The target is Ankyrin from Thiomicrospira.

Target sequence: MALFSADTTLREPFSLLVGKLLSEEGIKAEDVFFHALESEADAQMNYWVVRLLIERKAVDPLLAISQDAVGAAVKPLHAACLLHNIGALAALLDIKAYEASPLGKDYLAALRICQKQGFDQGAGLMMAHAKKLDFLDALLMTLQGLKPH

Starting minibinder sequence: MSRSRSRRRSRRERARLKRELLDDSPHPYVRRYILTQLDAALAYTVGPDSRLGRAKAWERDNL

Modelled complex:
């Protein structure tokens, strides 16, 4: 299965869009972000919207998505995996917090979600991301219940 | 205008914003986002009937 690759020619056009959205009074960046996490839109659309909102610090990509009356709270990384949203997942993986420790609990839980739901493209992308950071062997050992060295 | 009525006026304001964004966005891929996604994104609400809410309930019940 081919892994997702961002189309960098779309960065500037989407940057103009996101910048105009954020300058408009009454626009809630979180709503646009949450929509992109669950959207079945083209993966490049989801990728660039999510990525640029994070880069502009309009949203906190690590905080759980809280719902007031429903009691459902989900972290953005887990939401992308639960909904098989490869574009949003790729954008979230590009933030540096996961680069420092892909063995963190949130990363491991997201990968397990991908495996349990058969989201092979997501699992593949997360393993490729860990390989790029030289953590793949430790990640695989941890998923199998073995102690990484 | 009351806070509970801002969403109705927001719909007309969002339509104006959508037109302005289309005027300023020549790239065909961005224009497609504006035409197909923007209304839903600007009106988005997380809740038990959203895909996010249902996915989390599924995870709790099956994992």
């Amino acid at each position: 299965m081919a892994l997702f690759s961002a189309d960098t020619t779309l960065r500037e056009p989407f940057s103009l869009l996101v910048g105009k959205l954020l300058s408009e009074e009454g626009i809630k960046a979180e709503d646009v972000f949450f929509h992109a996490l669950e959207s079945e839109a083209d993966a490049q659309m989801n990728y660039w919207v999510v990525r640029l909102l994070i880069e502009r610090k309009a949203v906190d990509p690590l905080l759980a998505i809280s719902q007031d009356a429903v009691g459902a709270a989900v972290k953005p990384l887990h939401a992308a995996c639960l909904l098989h949203n490869i574009g949003a997942l790729a954008a979230l993986l590009d933030i540096k917090a996961y680069e420092a420790s892909p063995l963190g609990k949130d990363y491991l839980a997201a990968l397990r979600i991908c495996q349990k739901q058969g989201f092979d493209q997501g699992a593949g992308l997360m393993m490729a991301h860990a390989k790029k950071l030289d953590f793949l062997d430790a990640l695989l050992m941890t998923l199998q219940g073995l102690k990484p060295h | 205008m009351s806070r509970s009525r801002s969403r109705r006026r927001s719909r007309r304001e969002r339509a104006r914003l959508k037109r302005e964004l289309l005027d300023d966005s020549p790239h065909p891929y961005v224009r497609r986002y504006i035409l197909t996604q923007l209304d839903a994104a600007l009106a988005y609400t997380v809740g038990p009937d959203s895909r996010l809410g249902r996915a989390k309930a599924w995870e709790r019940d099956n994992l």

All structures and outcomes described here come from computation, and none from measurement.

## Step 1: R9L/Y44F

In the starting binder, Arg9 has no lasting contact, while Tyr44 lies against target Asp31, Phe34, His35 and Glu38, hydrogen-bonding to the last. R9L/Y44F is predicted to improve binding and becomes the baseline, which only a better design replaces. Leu9 reaches target Gly26 and Ile27, and Phe44 keeps most of the ring's packing. The added nonpolar contact may contribute, and the hydroxyl appears dispensable.

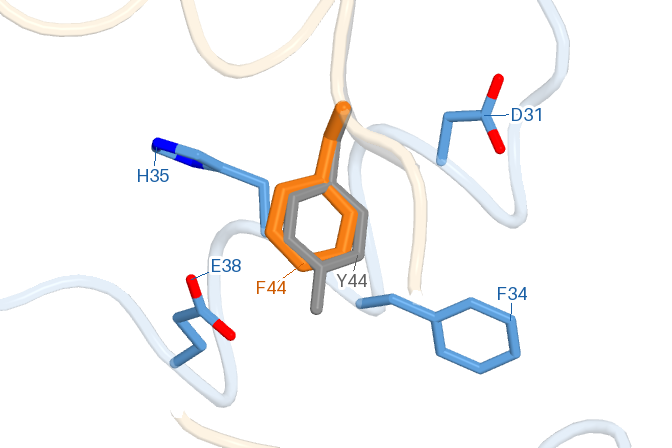
Y44F beside target Asp31, Phe34, His35 and Glu38, with the old side chain gray, the new one orange and target residues blue. Each close-up shows one of several predicted models, with close polar atoms joined by dashes; some don't hold up in repeat predictions, and the text doesn't count them.

## Step 2: R8Y/D24M/F44Y

Binder Arg8 and Asp24 form salt bridges with target Asp31 and Lys20, and Phe44 meets target Phe34, His35 and Glu38. With R8Y/D24M/F44Y, predicted binding is essentially unchanged. Both bridges disappear, but binder Glu20 pairs with target Lys20 and Tyr44 regains its hydrogen bond, perhaps compensating.

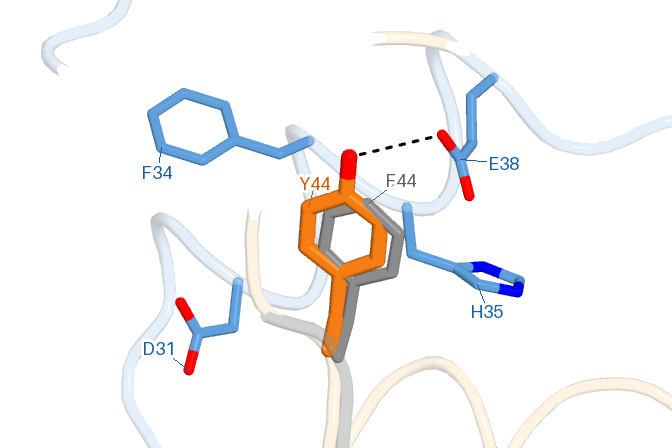
F44Y with target Asp31, Phe34, His35 and Glu38.

## Step 3: R3K/V46W

R3K/V46W alters two binder loop residues: Arg3, which has no regular partner, and Val46, which touches target Phe34. The pair is expected neither to help nor to hurt. Lys3 stays free, and Trp46 extends to target Ile65 and Gln67, suggesting that extra bulk fits here but adds little.

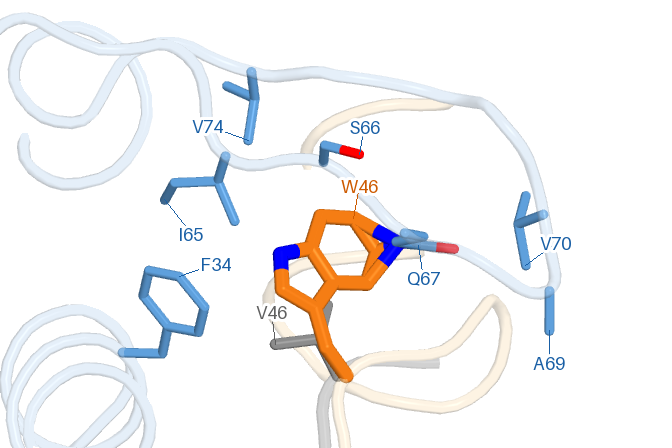
V46W near target Phe34, Ile65 and Gln67.

## Step 4: Y33F/Q37F/F44R

In the binder's second helix, Tyr33 rests on target Phe14, Leu17, Met45 and Val49, while Gln37 touches target His35 and Ala41 and hydrogen-bonds to Ser39. Binder Phe44 covers target Phe34, His35 and Glu38. The modelled interaction gets much weaker with Y33F/Q37F/F44R. Phe33 keeps its neighbors, but Phe37 only grazes target Val32 and Arg44 finds no stable partner, so the latter two edits are the likelier causes.

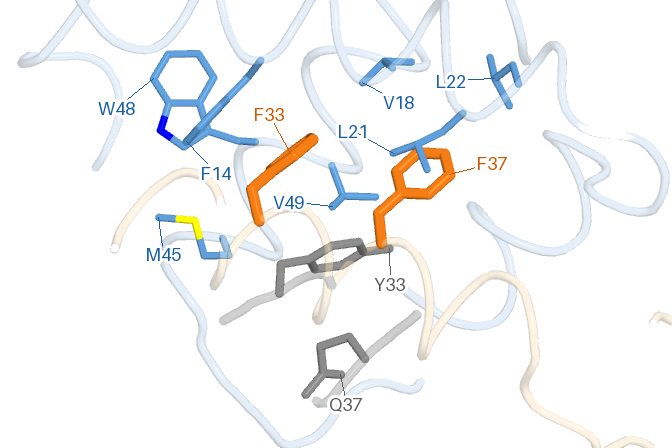
Y33F/Q37F with target Phe14, Leu21, Met45 and Val49.

## Step 5: R7H/R8L/Y29M

Binder Arg7 brushes target Gly26, and Arg8 pairs with target Asp31. Binder Tyr29 contacts target Leu10, Phe14, Gln44 and Met45 and hydrogen-bonds to Asp42. R7H/R8L/Y29M leaves predicted binding about level. His7 and Leu8 are disengaged, while Met29 retains most of the tyrosine's packing, which probably matters more than the lost polar bonds.

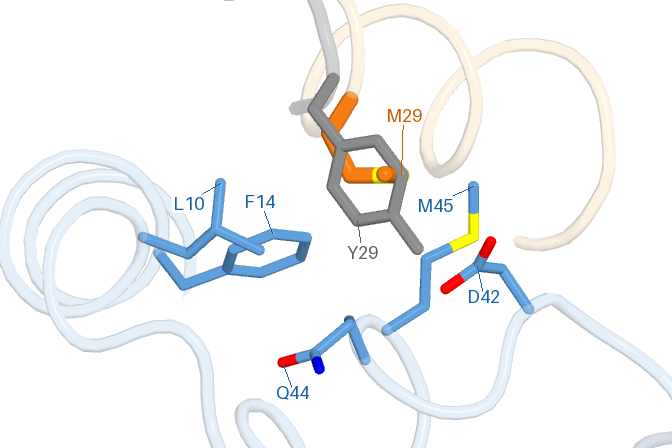
Y29M among target Leu10, Phe14, Asp42, Gln44 and Met45.

## Step 6: Y33F/F44R

Y33F/F44R revisits binder Tyr33, on the hydrophobic patch around target Phe14, and Phe44, beside target Phe34 and His35, this time sparing binder Gln37. It is predicted to weaken binding, though less than step 4. Phe33 again preserves its packing, whereas Arg44 scarcely reaches target Asp31. Losing the ring at position 44 is the probable cost, and the comparison suggests that Q37F did further harm.

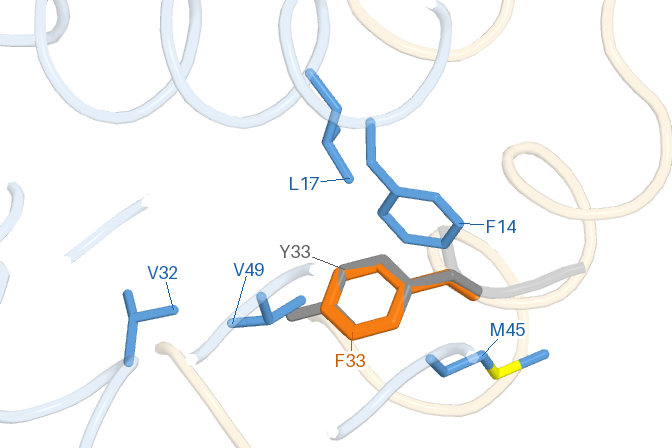
Y33F against target Phe14, Leu17, Met45 and Val49.

## Step 7: D24G/Y33W/L63A

Binder Asp24 pairs with target Lys20, Tyr33 occupies the same hydrophobic patch, and Leu63 lightly touches target Lys116. The modelled interaction holds steady under D24G/Y33W/L63A. Gly24 and Ala63 lose contact, while Trp33 adds target Leu21. Position 33 seems to accept a larger ring, although small gains and losses could be cancelling.

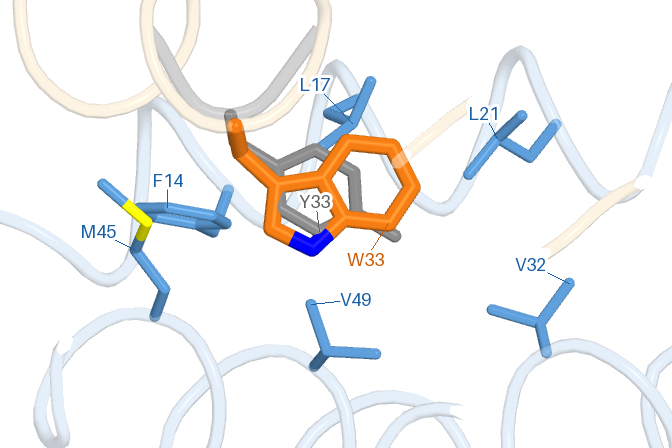
Y33W with target Phe14, Leu17, Leu21, Met45 and Val49.

## Step 8: L38R/A40I

On the second helix, binder Leu38 contacts target Leu21, and Ala40 contacts target His35. L38R/A40I is predicted to impair binding severely. Arg38 has no settled partner, Ile40 now meets target Leu21, and binder Gln37 loses its packing. A charge near a nonpolar surface, added bulk at a close approach, or both may displace the helix.

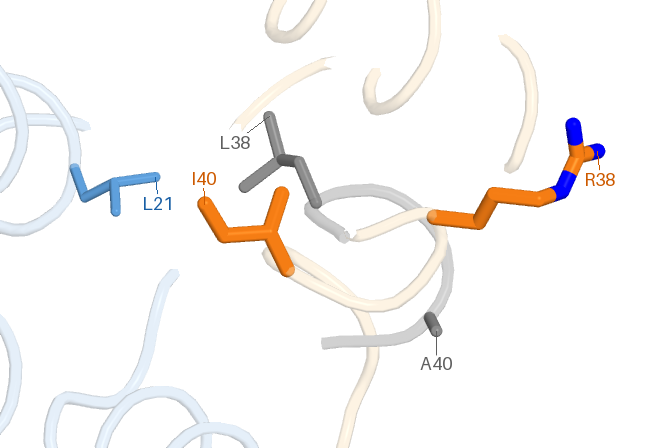
L38R/A40I near target Leu21, with the old binder superimposed on the new pose.

## Step 9: L9Y/V30P/Q37M

Binder Leu9 touches target Gly26 and Ile27, Val30 sits on target Pro13, Phe14 and Leu17, and Gln37 bonds to target Ser39. L9Y/V30P/Q37M is expected to hurt greatly. Tyr9 gains hydrogen bonds to target Glu24 and Gly26, but Pro30 retains only target Pro13, and Met37 moves to target Leu17, Met45 and Val49. Proline may distort the helix, and methionine cannot replace the glutamine's hydrogen bond.

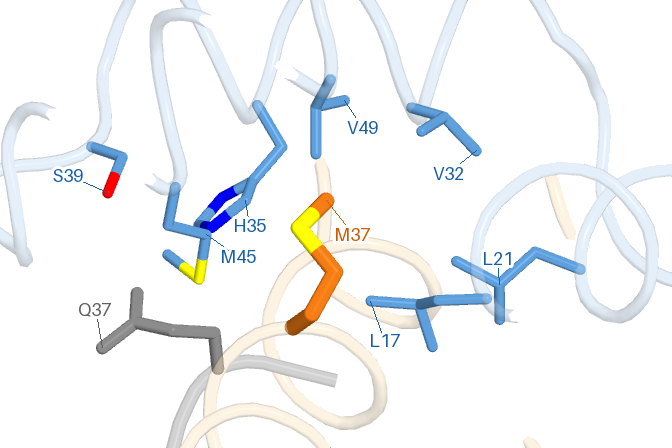
Q37M with target Leu17, His35, Ser39, Met45 and Val49.

## Step 10: D24Y/V46I/L63F

D24Y/V46I/L63F enlarges three binder residues that lie, respectively, beside target Lys20, Phe34 and, loosely, Lys116. Predicted binding hardly moves. The new side chains extend to target Leu16, Gln67, Arg112 and Ile113, at the price of the salt bridge to target Lys20. These positions may be too peripheral for extra packing to count.

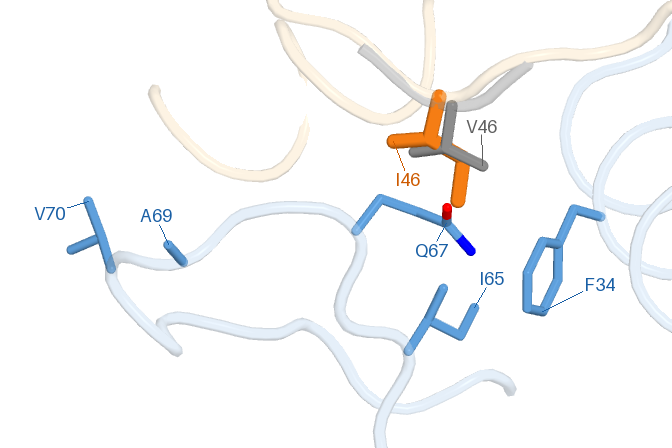
V46I beside target Phe34, Ile65 and Gln67.

## Step 11: H27L/L42F

Binder His27 leans on target Pro13, and Leu42 on target Ile27. With H27L/L42F the modelled interaction gets weaker. Both contacts survive, and Phe42 also reaches target Leu21, so the contacts offer no clear explanation.

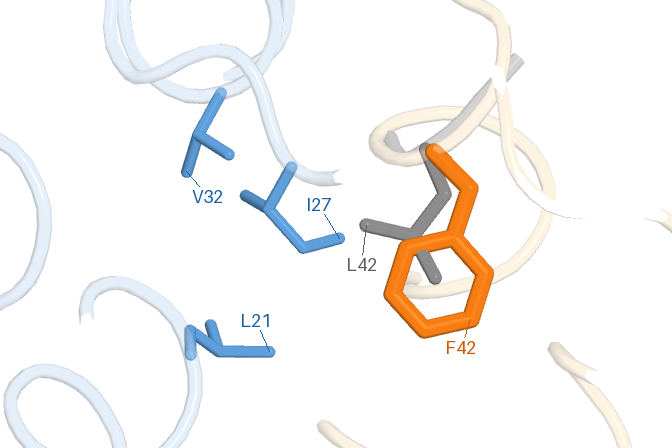
L42F near target Leu21, Ile27 and Val32.

## Step 12: Q37H/A41S/K56L

Binder Gln37 bonds to target Ser39, binder Ala41 fits against target Val32 and His35, and Lys56, in the third helix, touches target Ala72 and Val74. Q37H/A41S/K56L is predicted to impair binding. His37 touches only target Ala41, Ser41 hydrogen-bonds to target His35, and Leu56 meets target Asp68, Val74 and Leu82. Binder Phe44 slips off target Phe34 and Glu38, a plausible cause that cannot be assigned to one edit.

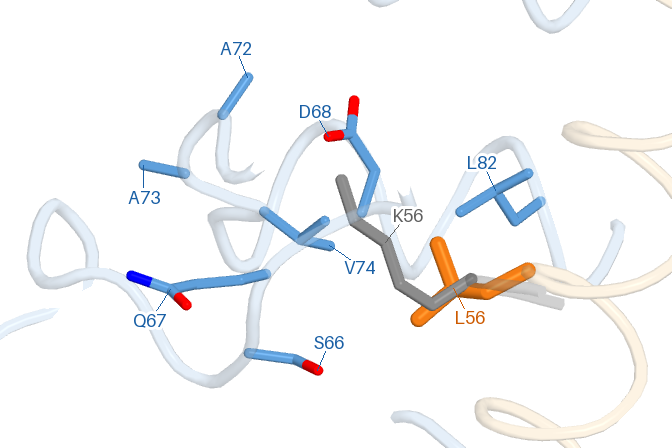
K56L among target Asp68, Ala72, Val74 and Leu82.

## Step 13: L21V/V30S

Binder Leu21 contacts target Leu17, Lys20 and Leu21, and binder Val30 covers target Pro13, Phe14 and Leu17. L21V/V30S is predicted to weaken binding sharply. The pose shifts, with Val21 sliding toward target Pro13 and Leu16 and Ser30 losing contact. Together with step 9, this suggests that position 30 is a nonpolar anchor, though neither step isolates it.

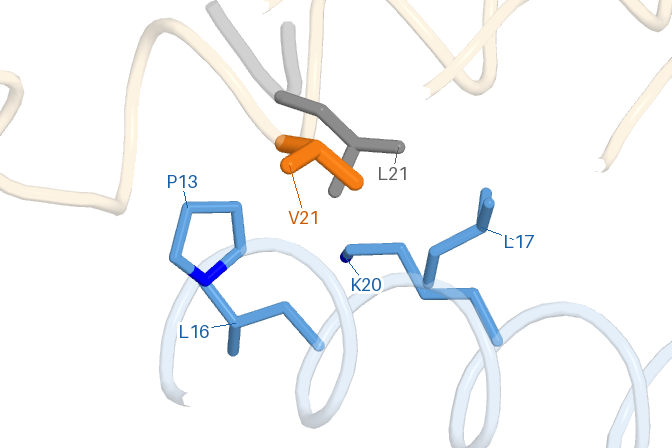
L21V with target Pro13, Leu16, Leu17 and Lys20, the old binder overlaid on the new pose.

## Step 14: L42F/R51K/W58T

Binder Leu42 touches target Ile27, Arg51 packs and bonds with target Glu38, Glu40 and Leu83, and Trp58 lies on target Leu82 and Gln117. L42F/R51K/W58T is expected to hurt. Lys51 keeps the salt bridge to target Glu40 but loses arginine's hydrogen bonds to the target backbone, and Thr58 disengages. Either loss could matter, as could Phe42, which keeps its partner but also appeared in step 11.

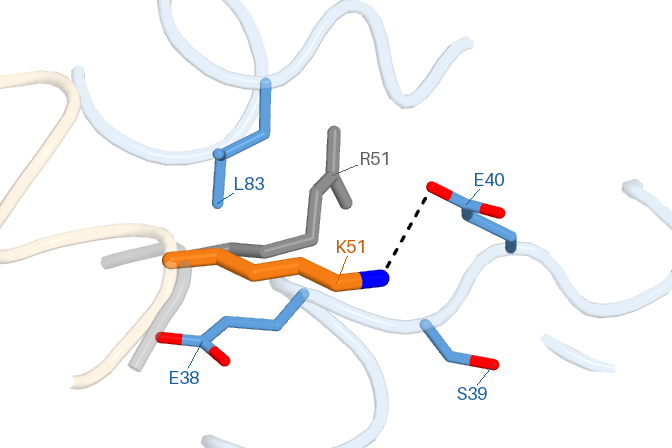
R51K beside target Glu38, Ser39, Glu40 and Leu83.

## Step 15: L9K/A40G/F44Y

Binder Leu9 lies on target Gly26 and Ile27, while Ala40 and Phe44 both touch target His35. L9K/A40G/F44Y makes no appreciable difference to predicted binding. Lys9 still reaches target Ile27 and pairs with target Glu24, Gly40 nearly loses contact, and Tyr44 bonds to target Glu38. Lysine's long aliphatic stem may stand in for leucine.

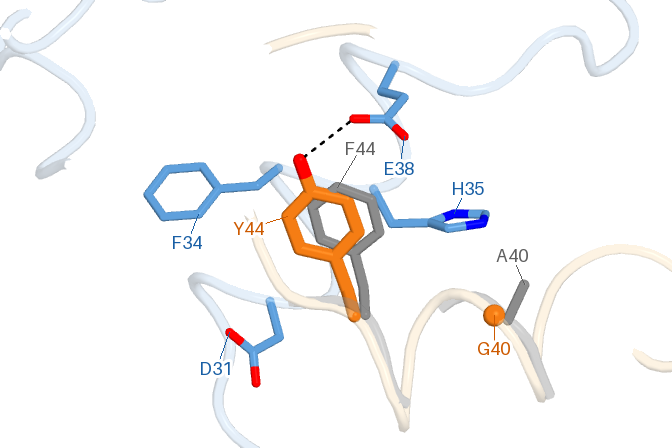
A40G/F44Y with target Asp31, Phe34, His35 and Glu38.

## Step 16: K56I/E59H

Two charged residues in the binder's third helix face nonpolar surface, Lys56 at target Ala72 and Val74, and Glu59 at target Leu82. The modelled interaction gets stronger with K56I/E59H, and both edits join the baseline. Ile56 contacts target Ile65, Val70 and Val74, while His59 spans target Val74, Leu82 and Ile113. Largely uncharged side chains probably suit this patch because they cost less to remove from water.

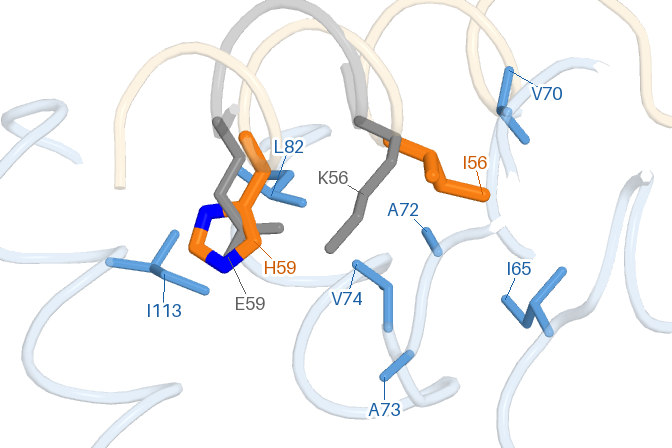
K56I/E59H against target Ile65, Val70, Val74, Leu82 and Ile113.

## Step 17: Q37H/L38G/S50T

Binder Gln37 engages target His35, Ser39 and Ala41, Leu38 touches target Leu21, and Ser50 skims target Glu38. Q37H/L38G/S50T is predicted to strengthen binding and is carried forward. His37 keeps only target Ala41, Gly38 loses contact, and Thr50 remains marginal, so the local contacts do not explain the gain. The binder may settle differently, since its Glu20, Tyr33 and Pro48 gain interactions with target Lys20, Ala41 and Ala69, respectively.

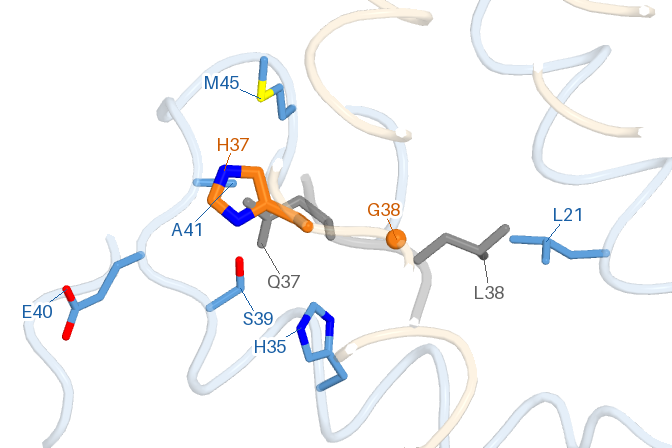
Q37H/L38G near target Leu21, His35, Ser39 and Ala41.

## The resulting design

The best design carries R9L/Q37H/L38G/Y44F/S50T/K56I/E59H and is predicted to bind far more strongly than the start, through a confidently modelled interface.

Final sequence: MSRSRSRRLSRRERARLKRELLDDSPHPYVRRYILTHGDAALAFTVGPDTRLGRAIAWHRDNL

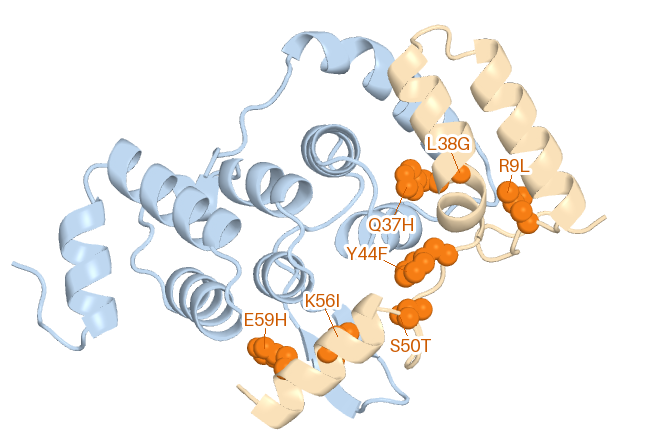
The final complex, with the target pale blue, the binder pale orange and side chains that differ from the start as orange spheres.

The predictions favor a binder whose Leu21, Val30 and aromatic residue 33 cover the hydrophobic surface around target Phe14 and Leu17, supported by tyrosine or methionine at binder position 29. They also favor phenylalanine or tyrosine at 44, against target Phe34 and His35. In the third helix, the preferred set is Arg51 for target Glu38 and Glu40, with Ile56, Trp58 and His59 on the largely nonpolar surface around target Val74 and Leu82. Leucine or lysine serves at binder position 9, and His37 is favored in the company of Gly38 and Thr50. Binder positions 8, 24, 46 and 63 appear permissive.

The edits to avoid, each judged within a combination, are proline or serine at 30, phenylalanine at 37 or 42, arginine at 44, and Arg38 together with Ile40. Extra contacts alone do not reliably improve predicted binding, which seems to depend more on keeping the central anchors seated.